# Reading a binding site through changes to a minibinder

A single leucine sits at the heart of this site. It lies in a helix on the target, a pyridoxamine 5'-phosphate oxidase family protein from unclassified Streptomyces, and five residues of the starting binder packed against it. Around it the surface is mixed: a histidine on the same helix, a stretch of loop with exposed backbone, and several acidic residues.

Target sequence: MYSNDGFRELDRQECLRLLAKAPVGRVVHTRHALPAVLPVNFCLDPDSAVLLRTAADSELSRAIDGVVVAFEADEVDAVTHSAWSVVVTGRATVVTDLAEHGRLSRTGPRSWVPSPEEVFIRIEAELVTGRELVGGRTLYGVDLSS

Starting binder, 76 residues: SLSPEERERLLRFVLYVQFPRFLRRRGEDPEDYEDIRDELFEKALESDVEPMEIYEIVRQAKSVEEAIAKLRRLLQ

Here is the predicted structure of the unmutated complex.
């Protein structure tokens, strides 16, 4: 259903496809009863989970382990006035399995600020919502083929 | 089998990531165990013990004392 602001609602598959192409995202959680937002590197797991990489002693890893969080990614094209935004909501867990940690160290998200002690966090894609604005205009009732 | 770099990475994960988490779950301050942790890591690097063996001791131990005793026995 389209909203009054001209955005089109995206289905799950469209959302996941867009997430797979985004370079960065943001984790949104609650810390001491206040919203907290942190930009993070990520990748999308084939099982429809968001995978993060962070320092093992980070406040983030301790704050969100076992907690339901939101993860957001978006893209805006200022030339075409097009945009999309996707939110994944689900439980975040720190990866503790040794074999999985080893595997993700080789193939998972890259670290932009390397640390010798890193962990991976998996956010389950339990709820995925998204919106898209195409071209910033609605000209389908007007033929532009001249 | 593991390359030396992969083996060191997994040993570091077990001793510098999992072991501190285990200590915190037991109400301990990981800073009180840094000397023991570093000693065990150096011994593990000098040994042929598989990282999985160390991982399983930490995961299965019922107390911090048990974990340290078993790790010391395994590594010397």
């Amino acid at each position: 259903m389209y909203s009054n602001d001209g955005f089109r609602e995206l289905d799950r598959q469209e959302c996941l496809r867009l997430l797979a192409k985004a370079p960065v995202g943001r984790v949104v959680h609650t810390r001491h009863a206040l919203p907290a937002v942190l930009p993070v590197n990520f990748c999308l797991d084939p099982d429809s989970a968001v995978l993060l990489r962070t320092a093992a002693d980070s406040e983030l890893s301790r704050a969100i382990d076992g907690v339901v969080v939101a993860f957001e990614a978006d893209e805006v094209d200022a030339v075409t006035h097009s945009a999309w935004s996707v939110v994944v909501t689900g439980r975040a867990t720190v990866v503790t399995d040794l074999a999985e940690h080893g595997r993700l160290s080789r193939t998972g998200p890259r670290s932009w600020v390397p640390s010798p002690e890193e962990v991976f966090i998996r956010i389950e894609a339990e709820l995925v919502t998204g919106r898209e604005l195409v071209g910033g205009r609605t000209l389908y009732g007007v033929d532009l083929s001249s | 089998s593991l390359s030396p770099e992969e083996r060191e990475r997994l040993l570091r994960f077990v001793l510098y990531v999992q072991f501190p988490r285990f200590l915190r779950r037991r109400g301990e301050d990981p800073e009180d165990y840094e000397d023991i942790r570093d000693e065990l890591f150096e011994k593990a690097l000098e040994s042929d013990v598989e990282p999985m063996e160390i991982y399983e001791i930490v995961r299965q131990a019922k107390s911090v004392e048990e974990a340290i005793a078993k790790l010391r026995r395994l590594l010397q």

The structures and binding outcomes described here are all computed predictions; nothing was measured.

The leucine is target L98. Binder L10, F13 and V14, from the first helix, packed on it, as did M52 and Y55 from the third. F13 also reached target T96 and H101. Further along the first helix, the side chains of binder Q18 and Y55 hydrogen-bonded to the backbone of target T96. Charge framed the site: binder R12 formed a salt bridge with target E117, and binder R21 formed one with target D65. Binder Y16 and V17 also packed on E117, with V17 touching target A56 as well.

Each design below was compared with the working design, the best found up to that point.

## F to V at position 13

The first design changed F to V at position 13. Set against the working design, this variant was predicted to bind much more weakly, so F13 was kept.

In the working design, the F13 ring packed on target T96, L98 and H101, bridging the loop and the helix. With valine, the model gave no reliable placement, so no new contacts can be read. A likely reason is size: valine is smaller and not aromatic, and probably could not fill the same space.

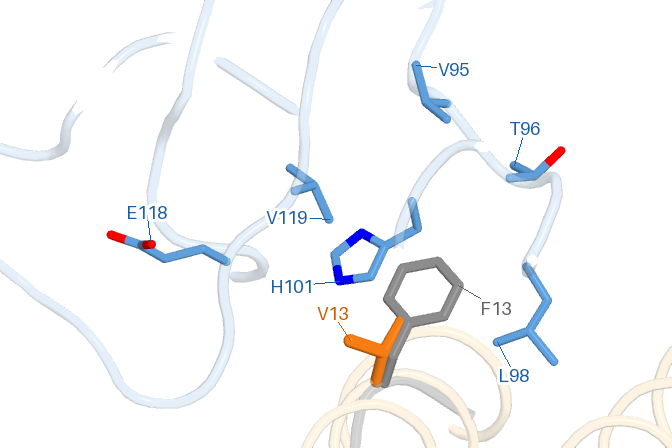
Close-up of F to V at position 13, with the old side chain in gray, the new one in orange and target residues including T96, L98 and H101 in blue, the variant laid onto the earlier design's pose. In every panel, a dashed line is a polar contact in that particular model; some don't hold up in repeat predictions, and the text doesn't count them.

## Q to I at position 18

This design changed Q to I at position 18, in the first helix. The change was classed as strongly affinity-enhancing by prediction, and I18 was carried forward.

The Q18 side chain had hydrogen-bonded to the backbone of target T96. I18 gave up that bond and packed on T96 instead. Binder R21 also came to pack on T96, while V17 lost its contact with target A56. The likely reason is that a greasy side chain suits this spot better than a polar one, which must shed water to make its single bond.

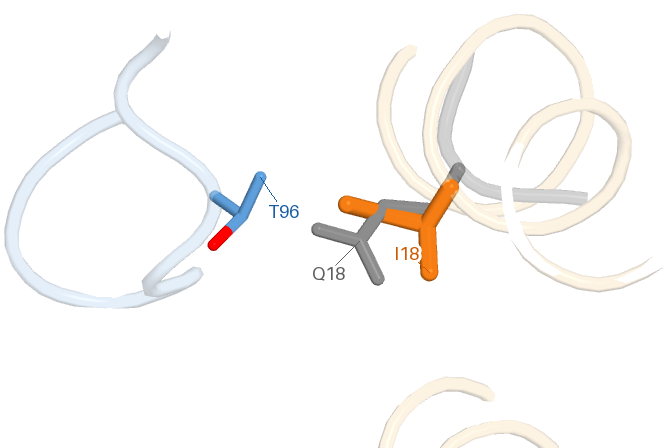
Close-up of Q to I at position 18, beside target T96.

## I to L at position 18

Next came I to L at position 18. For complex formation with the target, the predicted consequence was essentially no difference, and the working design kept I18.

L18 still packed on target T96. Around it, binder V17 regained target A56, but V14 no longer packed on L98, R21 lost its packing on T96, and Y55 lost its hydrogen bond to the T96 backbone. Isoleucine and leucine are equally large and equally nonpolar, which probably explains why one could stand in for the other.

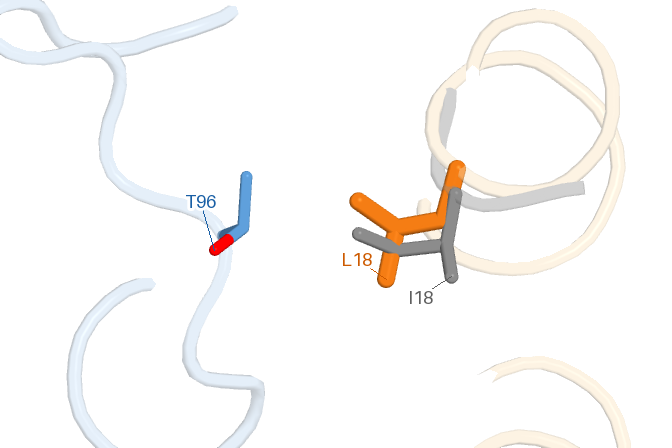
Close-up of I to L at position 18, beside target T96.

## F to W at position 13 with Y to W at position 16

This design changed F to W at position 13 and Y to W at position 16, one helical turn apart. When assessed, the binder was predicted to underperform the working design by a wide margin, and neither change was kept.

The contacts alone do not explain this. W13 still packed on target T96, L98 and H101, and even added a hydrogen bond to H101. W16 still packed on E117, as Y16 had. One loss was visible: binder V14 no longer packed on L98. Tryptophan is bulkier than either residue it replaced, so crowding is a reasonable guess, but the design cannot say which position was at fault.

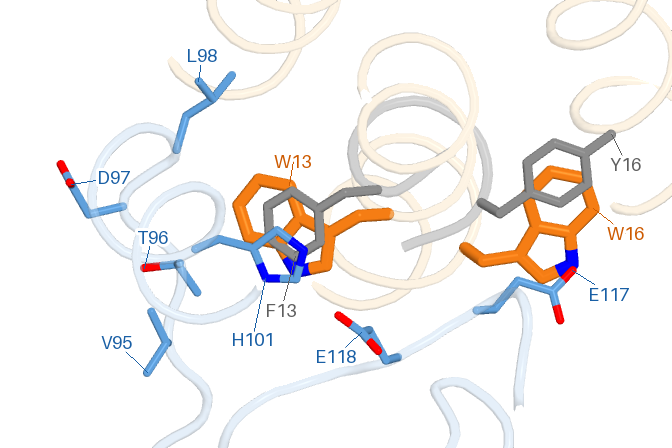
Close-up of F to W at position 13 and Y to W at position 16, with target residues including T96, L98, H101 and E117.

## E to R at position 6 with R to E at position 12

Here two charges were reversed on the first helix: E to R at position 6 and R to E at position 12. Compared with the working design, the variant was predicted to bind far more weakly, and both original residues stayed.

Binder R12 had packed on target P116 and formed a salt bridge with E117. E6 had been only marginally in contact with target R106. No reliable placement emerged for either new residue. Charge offers a plausible explanation, since E12 would bring a negative side chain towards negative E117, and R6 a positive one towards positive R106. The two effects were not separated, though R12 had the more substantial contacts to lose.

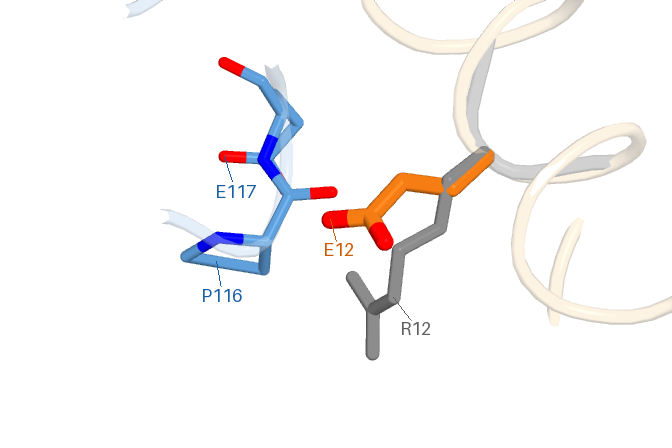
Close-up of R to E at position 12, near target P116 and E117, the variant laid onto the earlier design's pose.

## L to F at position 10 with V to G at position 17

This design changed L to F at position 10 and V to G at position 17. The pair was classed as strongly affinity-reducing by prediction, and the working design was left as it was.

L10 had packed on target L98. F10 kept that contact and added H101 and G102. At the other site, V17 had packed on target V119, whereas G17 made only marginal contact with V119 and A56. Binder R24 gained a salt bridge with target D57 but also came close to R62, which carries the same charge. The loss may reflect glycine, which has no side chain to pack and tends to loosen a helix, but the larger ring at position 10 cannot be ruled out.

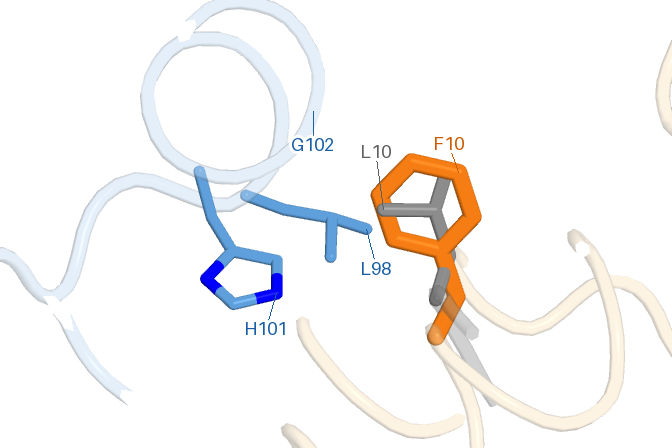
Close-up of L to F at position 10, with target L98, H101 and G102.

## I to N at position 18

Position 18 was revisited with a change from I to N. The predicted consequence for complex formation with the target was a loss, clear but not among the largest, and I18 remained.

I18 had packed on target T96. N18 replaced that with a side-chain hydrogen bond to the T96 backbone, much as the original Q18 had done. Binder Y55 lost its own hydrogen bond to that backbone and packed on target D97 instead. The Y55 shift is unlikely to be the whole story, because L18 also cost that bond without a predicted penalty. The simpler inference is that this spot rewards nonpolar packing over a polar contact.

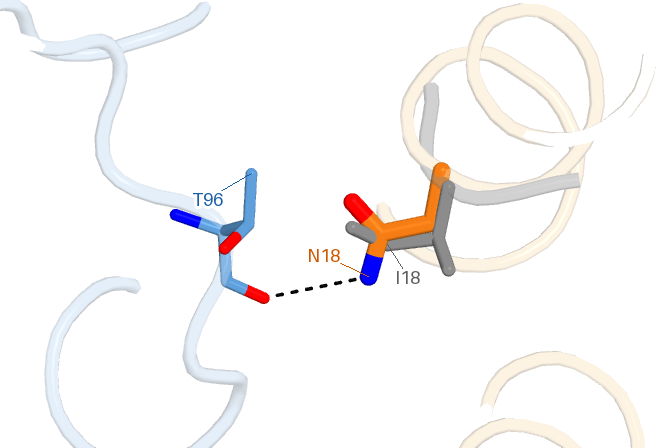
Close-up of I to N at position 18, beside target T96.

## F to M at position 13

This design changed F to M at position 13. When assessed, the binder was predicted to fall far short of the working design, which kept its phenylalanine.

F13 had packed on target T96, L98 and H101, and M13 had no dependable modelled position from which to read replacements. Methionine is nonpolar and fairly long, so greasiness alone does not seem to be enough here. What it lacks is a flat, rigid aromatic ring, and that is the likeliest reason for the loss.

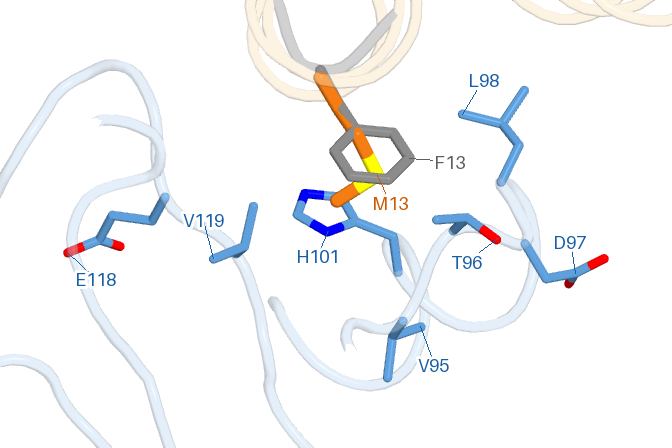
Close-up of F to M at position 13, with target residues including T96, L98 and H101, the variant laid onto the earlier design's pose.

## F to G at position 13

The same position was then changed from F to G. Beside the working design, this variant was predicted to bind much more weakly, and F13 stayed in place.

Glycine offers no side chain to meet target T96, L98 and H101, and the model could not place the variant with confidence. Losing the whole ring probably left a gap at the center of the contact, and glycine may also have loosened the helix.

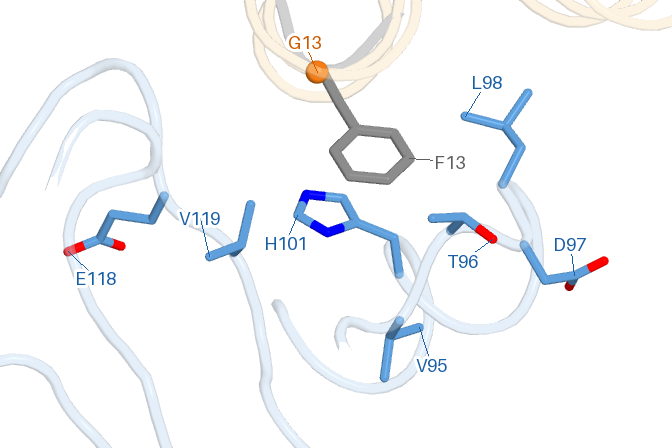
Close-up of F to G at position 13, with target residues including T96, L98 and H101, the variant laid onto the earlier design's pose.

## V to Y at position 17 with P to M at position 51

This design changed V to Y at position 17 and P to M at position 51, at the third helix. The double change was classed as affinity-reducing by prediction, and neither residue was adopted.

V17 had packed on target V119. Y17 reached further, packing on A56, V94 and V119, and binder F13 gained V119 too. P51 had been only marginally in contact with target L98, and M51 was no closer. Binder V14, however, lost its packing on L98. The added contacts at position 17 do not explain a weaker prediction, and the design does not show which change was responsible.

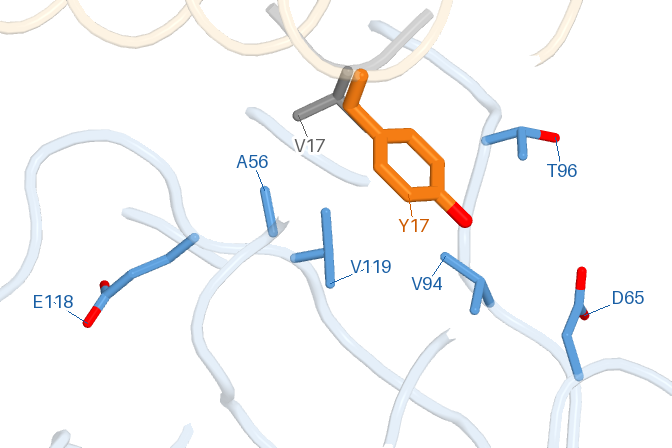
Close-up of V to Y at position 17, with target residues including A56, V94 and V119.

## R to S at position 9 with Y to K at position 16

Two changes were made on the first helix: R to S at position 9 and Y to K at position 16. The predicted consequence for complex formation with the target was a gain, plain though not as large as the one from I18. Both S9 and K16 entered the working design.

R9 had packed on target S105, and S9 made no steady contact. Y16 had packed on E117, and K16 still did. Binder R12 lost its salt bridge with E117, while V17 exchanged V119 for A56. A plausible reason for the gain is that lysine brings a positive charge to an acidic residue, where tyrosine had none. This design alone could not say how much S9 contributed.

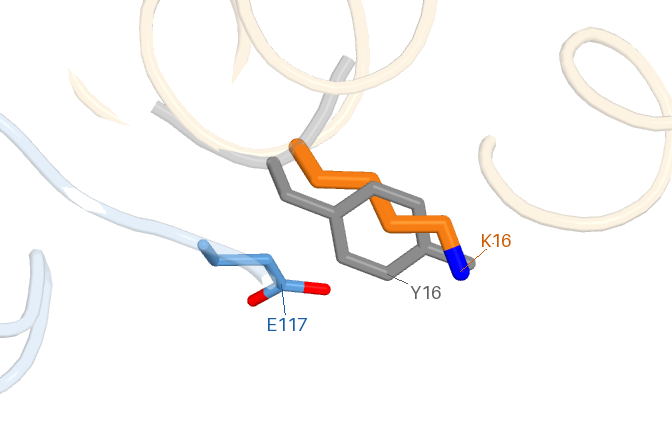
Close-up of Y to K at position 16, beside target E117.

## S to R at position 9

This design changed S back to R at position 9, keeping K16. When assessed, the binder was predicted to perform like the working design, which retained S9.

R9 packed on target S105 again, where S9 had touched nothing steadily. That contact apparently brought little net benefit, perhaps because a long, flexible side chain gives up freedom when it settles on a surface. The result also clarifies the previous design: since position 9 made little difference, the earlier gain most likely came from K16.

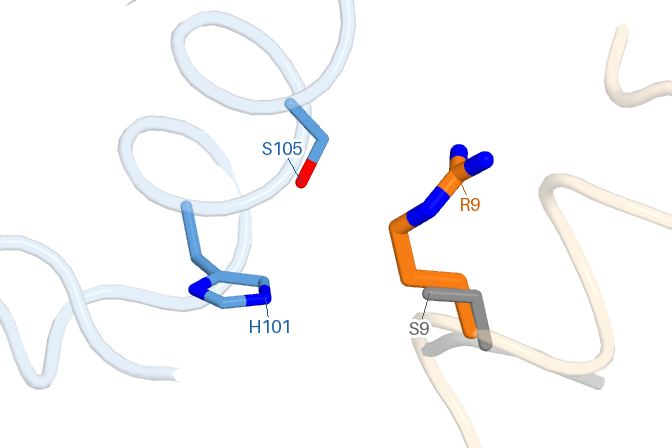
Close-up of S to R at position 9, with target H101 and S105.

## R to M at position 26

The next change was R to M at position 26, towards the end of the first helix. Relative to the working design, the variant was predicted to bind about equally well, and R26 was kept.

Neither R26 nor M26 had a steady contact with the target. Swapping a positive side chain for a nonpolar one is a sizeable chemical change, so distance from the target is the likely reason it had so little effect.

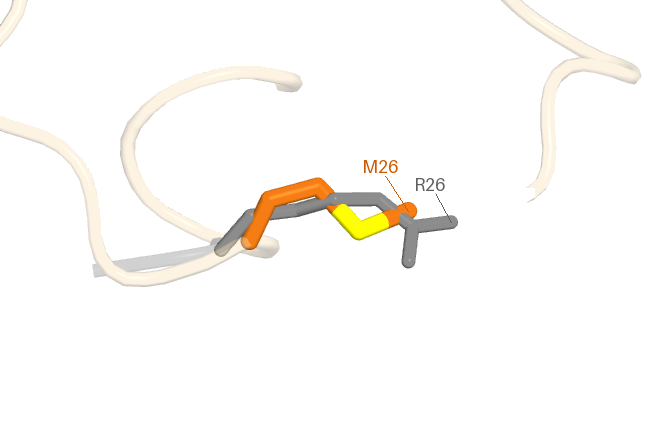
Close-up of R to M at position 26, where no target residue is close enough to be drawn.

## K to R at position 43

This design changed K to R at position 43, in the second helix. It was classed as affinity-neutral by prediction, and K43 stayed.

Neither side chain made steady contact with the target. The change also kept the positive charge, so there was little reason to expect the interface to respond.

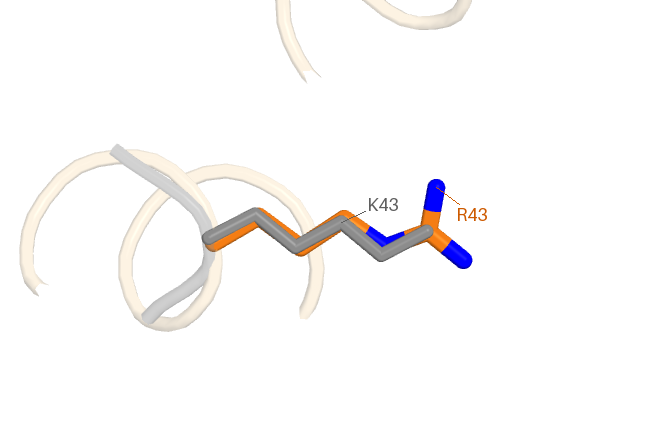
Close-up of K to R at position 43, where no target residue is close enough to be drawn.

## S to R at position 9 with E to R at position 34

Here S to R at position 9 was combined with E to R at position 34, in the second helix. For complex formation with the target, the predicted consequence was no real difference, and the working design was unchanged.

R9 packed on target S105, as it had when tested alone, again without a predicted benefit. Position 34 had no steady target contact before or after, so even a reversal of charge there probably lay too far from the interface to matter.

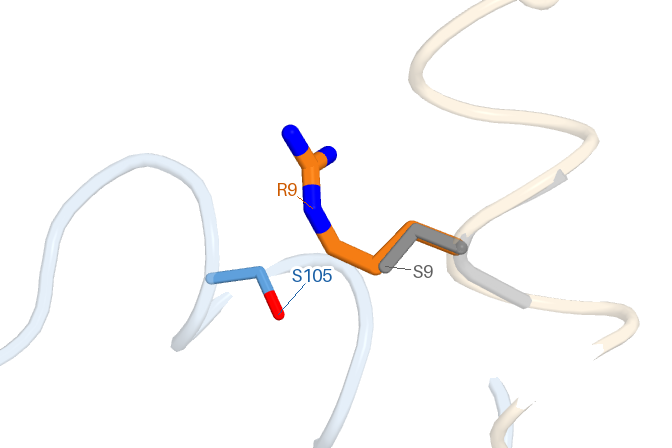
Close-up of S to R at position 9, beside target S105.

## V to Y at position 17

V to Y at position 17 was tried again, this time without M51 and with S9 and K16 present. When assessed, the binder was predicted to perform like the working design, and V17 was retained.

V17 had packed on target A56. Y17 packed on A56, V94 and V119, while binder R21 lost its packing on V94. The wider reach of tyrosine may have been offset by that loss. The earlier pairing with M51 had been predicted to be weaker, which could reflect M51 or the different residues then present at positions 9 and 16. The contacts do not settle it.

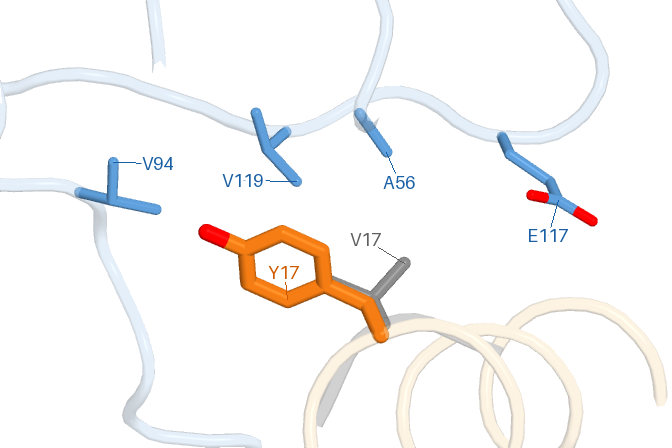
Close-up of V to Y at position 17, with target A56, V94, E117 and V119.

## The best design

The best design overall was the one carrying S9, K16 and I18. It was predicted to bind far better than the starting binder, with a confidently modelled interface.

Final binder: SLSPEERESLLRFVLKVIFPRFLRRRGEDPEDYEDIRDELFEKALESDVEPMEIYEIVRQAKSVEEAIAKLRRLLQ

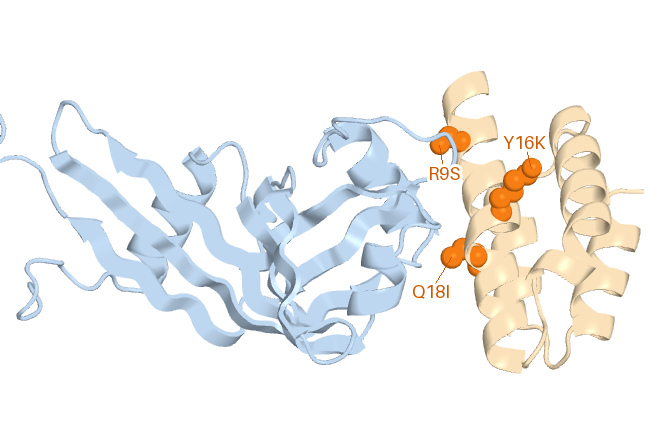
The whole final complex, with the target in pale blue, the binder in pale orange and the side chains that differ from the start as orange spheres.

## What this target wants from a binder

The predictions favor a first helix that does most of the work, with a nonpolar and aromatic center and positive charge towards the acidic edge.

Position 13 is the most demanding. It favors phenylalanine, which packs on target T96, L98 and H101. Valine, methionine and glycine were each predicted to be much worse. Tryptophan was too, though it was tested only alongside W16.

Position 18 favors a branched, nonpolar side chain against target T96. Isoleucine and leucine were predicted to be equivalent, while glutamine and asparagine fared worse despite hydrogen-bonding to the backbone there. An extra hydrogen bond is not automatically an improvement.

Near target E117, positive charge looks favorable. Lysine at position 16 probably accounts for the gain seen there. Arginine at position 12 is best kept, since glutamate was predicted to do badly, although it was tested only together with R6. Binder R21, which pairs with target D65, fits the same pattern but was never varied.

Target L98 is covered by binder L10, F13, V14, M52 and Y55. Of these, only F13 was tested alone. Leucine at position 10 is a sensible default, because phenylalanine came with a large predicted loss, but G17 was present in the same design. Position 17 accepts valine or tyrosine in the final setting, and glycine there is best avoided, with the same doubt.

Positions 9, 26, 34 and 43 appear permissive. Changes there had little predicted effect on binding, even when R9 gained a contact with target S105. For this target, the predictions favor matching the chemistry at the center of the interface over adding contacts at its rim.